Student: Which surface does this minibinder cover on its target, a SnoaL-like domain-containing protein?

The target is: MHDTDIKRPVREQLDAYNARDIERFMSWWADDCQYYAFPSTLLADGAAQIRERHVERFKEPGLHGRLIKRMVVGNMVVDQEVVTRRFPEGPGEVDVIAIYEVEADKIARAWFKQGTPRIG

The starting binder is: SLEEQQKRLAKRLFREAEAKLTPEQRKKYEGLREEFKKLAKSGKPDKDALWEVMGKIAKILRGTRPEELMALIDEFIFGPGILHYLINN

Co-folded model of the target and the binder:
Amino acid sequence: MHDTDIKRPVREQLDAYNARDIERFMSWWADDCQYYAFPSTLLADGAAQIRERHVERFKEPGLHGRLIKRMVVGNMVVDQEVVTRRFPEGPGEVDVIAIYEVEADKIARAWFKQGTPRIG
Amino acid sequence: SLEEQQKRLAKRLFREAEAKLTPEQRKKYEGLREEFKKLAKSGKPDKDALWEVMGKIAKILRGTRPEELMALIDEFIFGPGILHYLINN
Repeated sequence: MHDTDIKRPVREQLDAYNARDIERFMSWWADDCQYYAFPSTLLADGAAQIRERHVERFKEPGLHGRLIKRMVVGNMVVDQEVVTRRFPEGPGEVDVIAIYEVEADKIARAWFKQGTPRIG
Repeated sequence: SLEEQQKRLAKRLFREAEAKLTPEQRKKYEGLREEFKKLAKSGKPDKDALWEVMGKIAKILRGTRPEELMALIDEFIFGPGILHYLINN
């Protein structure tokens, strides 16, 4: 019996994000997943809406999520990241806390909290 | 529905940020809002031009400390609630 690697879906989806590979990225999300702005603002309900949010973002040439620290408690994974991306005002970076709930080897729910972007 | 909720959230957050604008900021913001509407309603919207105007709008709004609004915009700049508000209000 293999131990379940709770981190795997989160690790793999971040790798796909950094490769801007939308098909591989979406393969790690559950069909009925939910995507929140922390603490409780639902932004996308279901994989189709998560895909819709990421198709355009994956076209950004500088898109990159740099993992700083990953913590696991039960089926929850918490990532501290620095994300390089395009903001409305221009290119920049921002600190992010990403919280993932993992079920059946896929991301079932996620919550994101950004700090103040550094733009320019 | 989620779309309706997002429209209502965006409207509330924009109105809150707009209420904090100084007279000088509001004059500039209103001009940019009209420019955005014209570009968005053209028969062939120029996405780069929309981004440029949105960047100027965001710069003004970010100065008013509307953290929740800016997180929403940063997350999905032309998301349905954001775009709906900018076009229709």

Tutor: It spans the target's Leu42 to Ala44 strand, a helix bearing Arg53 and Arg57, the stretch from Arg85 to Glu89, and Gln114. Every structure here is computed, and every effect comes from comparing predicted interfaces, with nothing measured.

Student: Were the binder to carry leucine 2 to tyrosine, alanine 58 to aspartate and arginine 62 to glutamate, how would it fare?

Tutor: Likely far worse, so the start remains the running best. The binder's Ala58 rests against target Pro88 and Glu89, and its Arg62 forms a salt bridge with that glutamate. The variant has no reliable placement, plausibly because the new acids repel Glu89. The effect of replacing Leu2, beside target Leu42 and Ala44, can't be separated out.

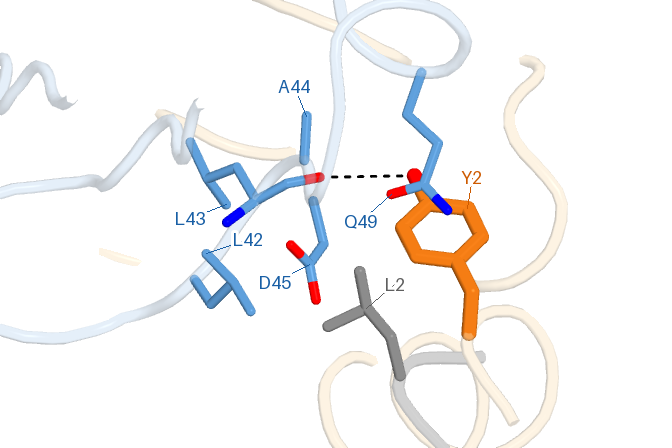
Leucine 2 to tyrosine, with the old side chain gray, the new one orange, and target Leu42 to Asp45 and Gln49 blue. The close-ups each come from a single predicted structure, whose polar contacts are dashed; only those that persist from model to model count as bonds in the text.

Student: Is binding preserved, improved or reduced following arginine 33 to lysine and phenylalanine 76 to asparagine?

Tutor: Improved, in the prediction, and both mutations carry forward. Binder Phe76 lies against target Arg53, whereas Asn76 has no lasting partner, nor does either residue at 33. Binder Glu75 also loses its hydrogen bond to target Tyr35, so the contacts don't explain the gain.

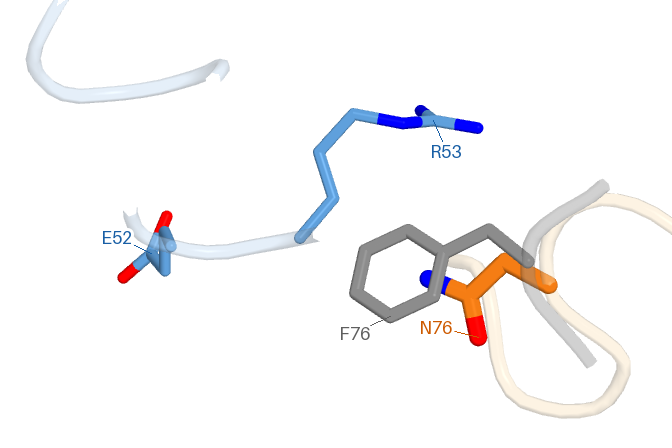
Phenylalanine 76 to asparagine, with target Glu52 and Arg53.

Student: Is arginine 62 to serine with isoleucine 77 to lysine an improvement or a regression?

Tutor: A large predicted regression. In the running best, Arg62 pairs with target Glu89 and touches Ile119, while binder Ile77 leans on target Pro88. The variant finds no convincing fit. Serine can't form that salt bridge, and lysine puts a charge beside a nonpolar ring; either could be responsible.

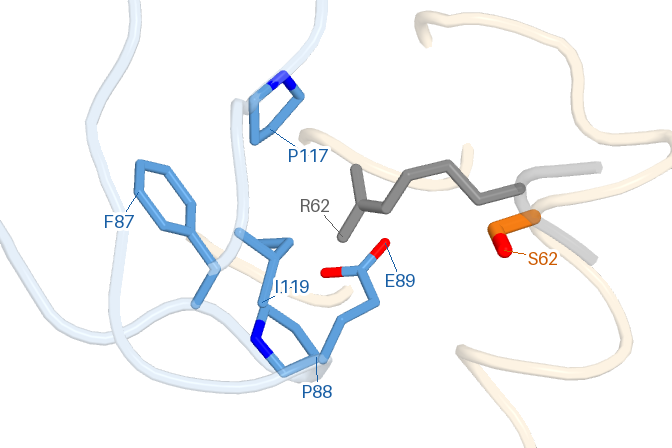
Arginine 62 to serine, with target Phe87 to Glu89, Pro117 and Ile119.

Student: Is a variant with leucine 21 to methionine, lysine 28 to glutamate and tyrosine 85 to phenylalanine likely to gain or lose affinity?

Tutor: Likely to lose it, so it is set aside. None of these positions keeps contact with the target, before or after. Binder Arg62 loses its touch on target Ile119, which suggests an indirect effect, but the cause is unclear.

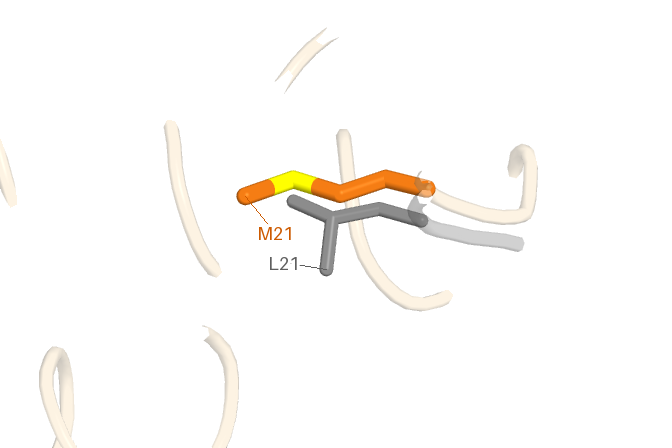
Leucine 21 to methionine, with no target residue near enough to draw.

Student: Any binding benefit from glycine 55 to methionine and isoleucine 77 to methionine?

Tutor: None; the pair is a large predicted liability, with no dependable bound arrangement. Binder Gly55 just grazes target Pro88 and Glu89, so a long side chain may lack room there. Replacing Ile77, which meets the same proline, may also contribute.

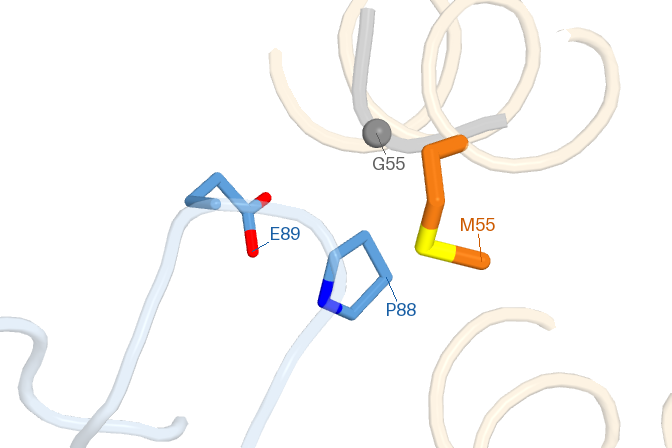
Glycine 55 to methionine, with target Pro88 and Glu89.

Student: How would the binder fare with aspartate 74 to glutamine and isoleucine 77 to methionine?

Tutor: Likely far worse than the running best. Like Asp74, Gln74 hydrogen-bonds to target Arg85 and Gln114 and lies against Phe87, and it also reaches Pro117. But Met77 only brushes target Pro88, and binder Ala58 loses that proline. New salt bridges, from binder Lys47 and Asp48 to target Glu56 and Arg86, apparently don't compensate for a looser fit there.

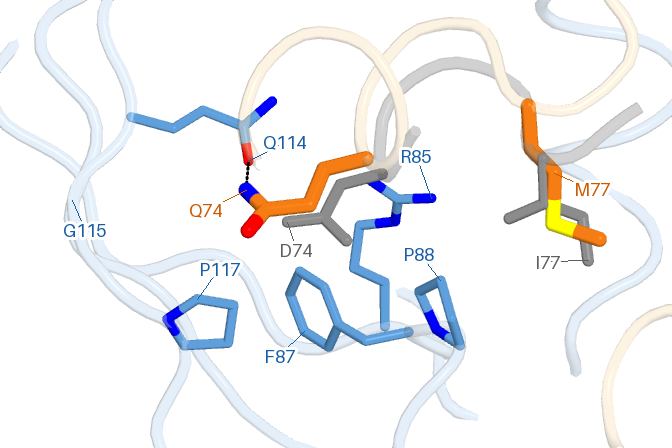
Aspartate 74 to glutamine and isoleucine 77 to methionine, with target Arg85, Phe87, Pro88, Gln114 and Pro117.

Student: What happens to binding following tyrosine 29 to phenylalanine, proline 66 to asparagine and asparagine 76 to leucine?

Tutor: It is predicted to improve, making this the running best. Where Asn76 has no steady partner, Leu76 settles against target Leu43. Binder Glu75 gains a salt bridge to target Arg85 and loses a backbone hydrogen bond to Arg57. Positions 29 and 66 stay off the interface, so the hydrophobic pairing of leucines is an appealing explanation, though it isn't isolated.

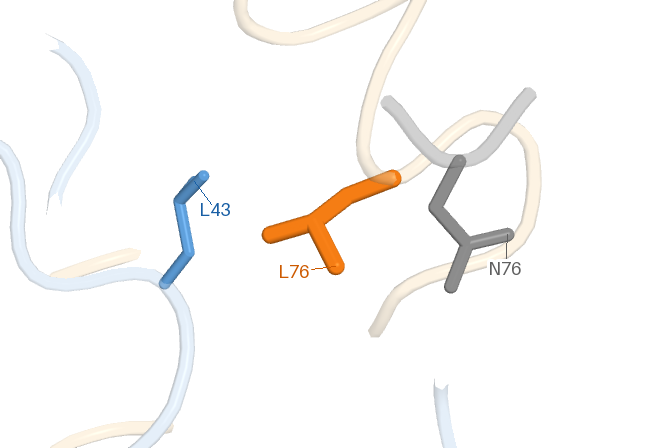
Asparagine 76 to leucine, with target Leu43.

Student: Is leucine 2 to tyrosine with leucine 9 to isoleucine an improvement or a regression?

Tutor: Neither; it is predicted to perform about on par, and isn't kept. Tyr2 retains leucine's contacts with target Leu42 and Ala44, reaches Gln49, and hydrogen-bonds to the backbone of Leu43. Either residue at 9 touches target Thr41. Extra contacts need not make a better design.

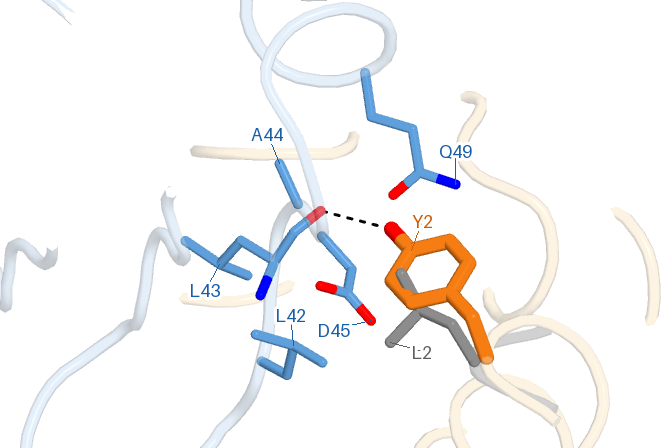
Leucine 2 to tyrosine, with target Leu42 to Asp45 and Gln49.

Student: Would isoleucine 77 to threonine with tyrosine 85 to phenylalanine gain or lose affinity?

Tutor: Likely gain, and both are kept. Thr77 gives up isoleucine's contact with target Pro88 and only skims Arg85, while binder position 85 stays off the interface. Meanwhile, binder Phe78 meets target Glu56, and binder Gln6 gains a hydrogen bond to the backbone of target Leu43, although some other contacts go. A smaller residue at 77 may let the loop settle differently, but neither mutation earns the credit alone.

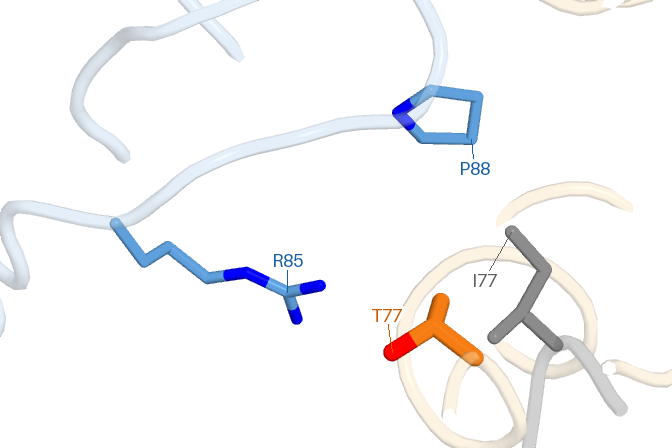
Isoleucine 77 to threonine, with target Arg85 and Pro88.

Student: Any benefit from glutamine 6 to histidine and glutamate 67 to glutamine?

Tutor: No real benefit or harm is predicted, so the running best stands. Gln6 hydrogen-bonds to the backbone of target Leu42 and Leu43; His6 keeps the former bond and rests against Leu43, apparently an adequate substitute. Position 67 merely trades a faint touch on target Lys113 for one on Thr116.

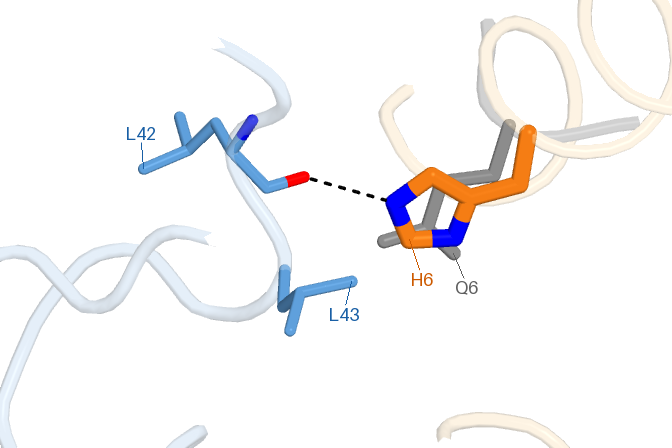
Glutamine 6 to histidine, with target Leu42 and Leu43.

Student: Were the binder to carry aspartate 74 to tryptophan and leucine 83 to tyrosine, how would it compare?

Tutor: Likely far worse. Trp74 spreads across target Phe87 to Glu89, Thr116 and Pro117, but lacks aspartate's hydrogen bond to Gln114. Binder Ala58 loses target Pro88, and binder Arg62 loses target Pro117, so the bulky ring may displace its neighbours. Position 83 has no stable contact either way.

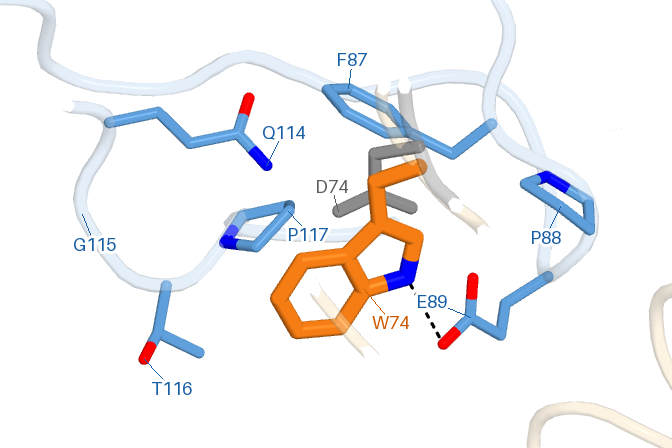
Aspartate 74 to tryptophan, with target Phe87 to Glu89 and Gln114 to Pro117.

Student: Is binding preserved, improved or reduced by glutamine 6 to phenylalanine, alanine 58 to arginine and threonine 77 to isoleucine?

Tutor: Greatly reduced, by prediction, with no trustworthy docking. Phenylalanine can't supply glutamine's hydrogen bonds to the target strand, and arginine may crowd target Pro88 and Glu89 where alanine fits. Isoleucine at 77 is tolerated in earlier designs, so it seems the weaker suspect.

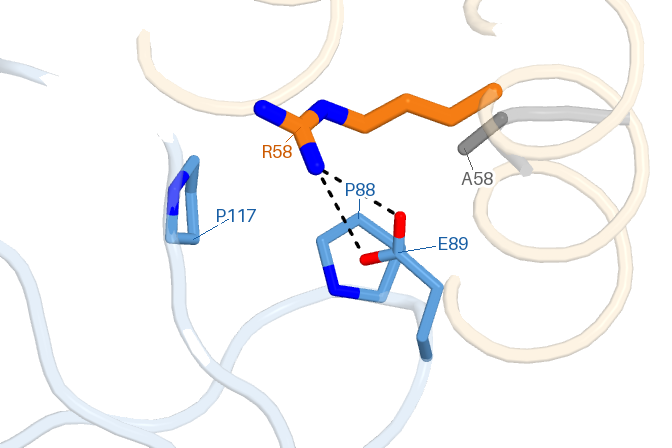
Alanine 58 to arginine, with target Pro88, Glu89 and Pro117.

Student: Is glycine 55 to serine with arginine 62 to histidine a step forward or back?

Tutor: A long step back in predicted binding, leaving the binder's position uncertain. Histidine is shorter than arginine and mostly neutral, so it probably can't pair with target Glu89 while reaching Pro117 and Ile119. Serine may also crowd target Pro88.

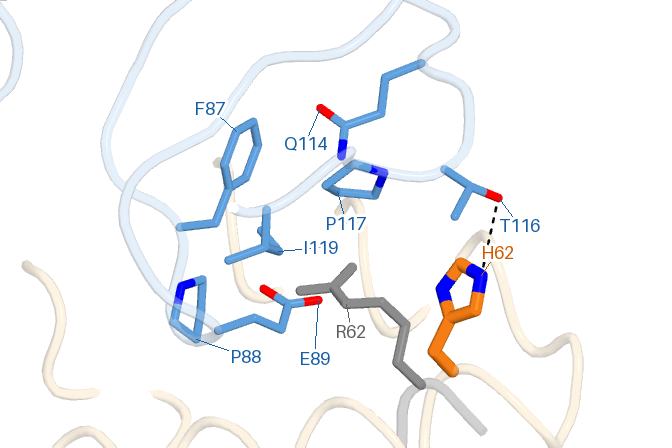
Arginine 62 to histidine, with target residues including Glu89, Pro117 and Ile119.

Student: Is affinity likely to rise or fall with aspartate 74 to threonine and glutamate 75 to methionine?

Tutor: Likely to fall sharply, and no credible complex emerges. Binder Asp74 hydrogen-bonds to target Gln114, and binder Glu75 forms salt bridges with target Arg53 and Arg57. Removing both acids plausibly leaves this positive patch without a matching charge.

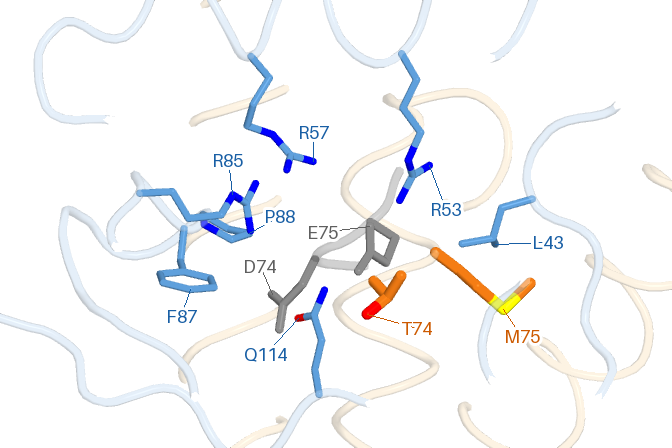
Aspartate 74 to threonine and glutamate 75 to methionine, with target residues including Arg53, Arg57, Arg85 and Gln114.

Student: Does binding benefit from arginine 62 to glutamate and phenylalanine 78 to tryptophan?

Tutor: No, they are a serious liability in the prediction, which can't place the binder with confidence. Glu62 would put a like charge beside target Glu89, replacing a salt bridge. Tryptophan may also be too large where Phe78 meets target Glu56.

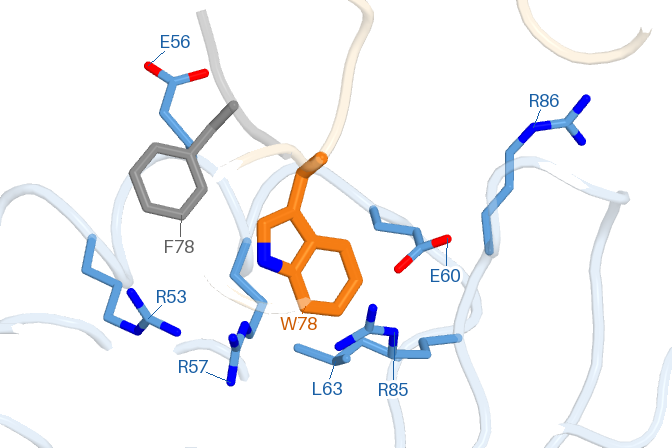
Phenylalanine 78 to tryptophan, with target residues including Arg53, Glu56 and Arg57.

Student: How would leucine 2 to phenylalanine with leucine 76 to valine fare?

Tutor: Likely worse than the running best. Phe2 keeps target Leu42 and exchanges Ala44 for Leu43 and Gln49. Val76 loses leucine's contact with target Leu43, and binder Gln6 loses its bond to that residue. Since the earlier variant with Tyr2 and Ile9 holds level, valine's shorter reach seems a likelier cause than an aromatic ring at 2.

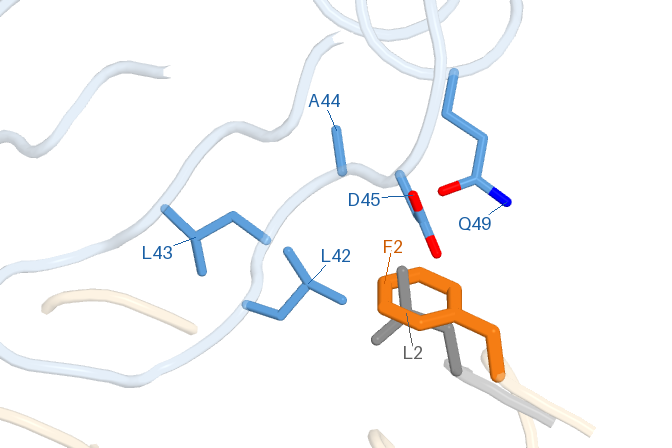
Leucine 2 to phenylalanine, with target Leu42 to Asp45 and Gln49.

Student: And is binding preserved, improved or reduced following leucine 2 to glutamine and glutamine 6 to methionine?

Tutor: Predicted binding is greatly reduced. Gln2 keeps target Leu42 but loses Ala44, and Met6 only grazes target Leu42 and Leu43, without glutamine's hydrogen bonds. Swapping the polar and nonpolar roles probably suits this strand poorly.

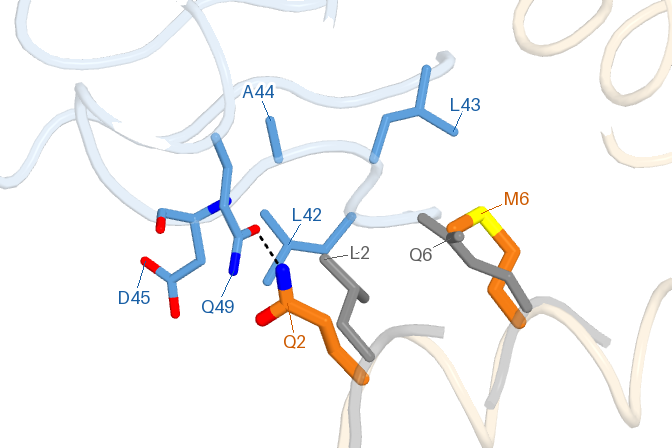
Leucine 2 to glutamine and glutamine 6 to methionine, with target Leu42 to Asp45 and Gln49.

Student: Which design comes out best overall?

Tutor: The one carrying Phe29, Lys33, Asn66, Leu76, Thr77 and Phe85, which is predicted to be far better than the start.

Its sequence is: SLEEQQKRLAKRLFREAEAKLTPEQRKKFEGLKEEFKKLAKSGKPDKDALWEVMGKIAKILRGTRNEELMALIDELTFGPGILHFLINN

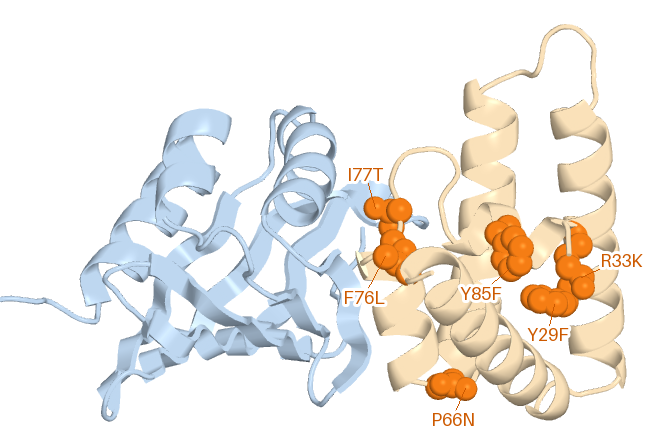
The final complex, with the target pale blue, the binder pale orange, and side chains that differ from the start as orange spheres.

Student: What does this target want from a binder?

Tutor: Along the target's Leu42 to Ala44 strand, the predictions favor a hydrophobic residue at binder position 2, a hydrogen-bonding glutamine or histidine at 6, and leucine at 76. Around target Pro88 and Glu89, they favor the binder's small Gly55 and Ala58 and its long, positive Arg62. Binder Asp74 suits target Arg85 and Gln114, and binder Glu75 complements target Arg53 and Arg57. The binder's Trp51 and Phe78 rest on target Arg86 and Glu56 respectively, with a compact threonine at 77.

The predictions disfavor variants that put acids or bulk beside target Pro88 and Glu89, replace the binder's acids at 74 and 75, lengthen its residue 77, or remove hydrogen bonding at 6. Because the mutations come in groups, each preference for a single position remains an inference.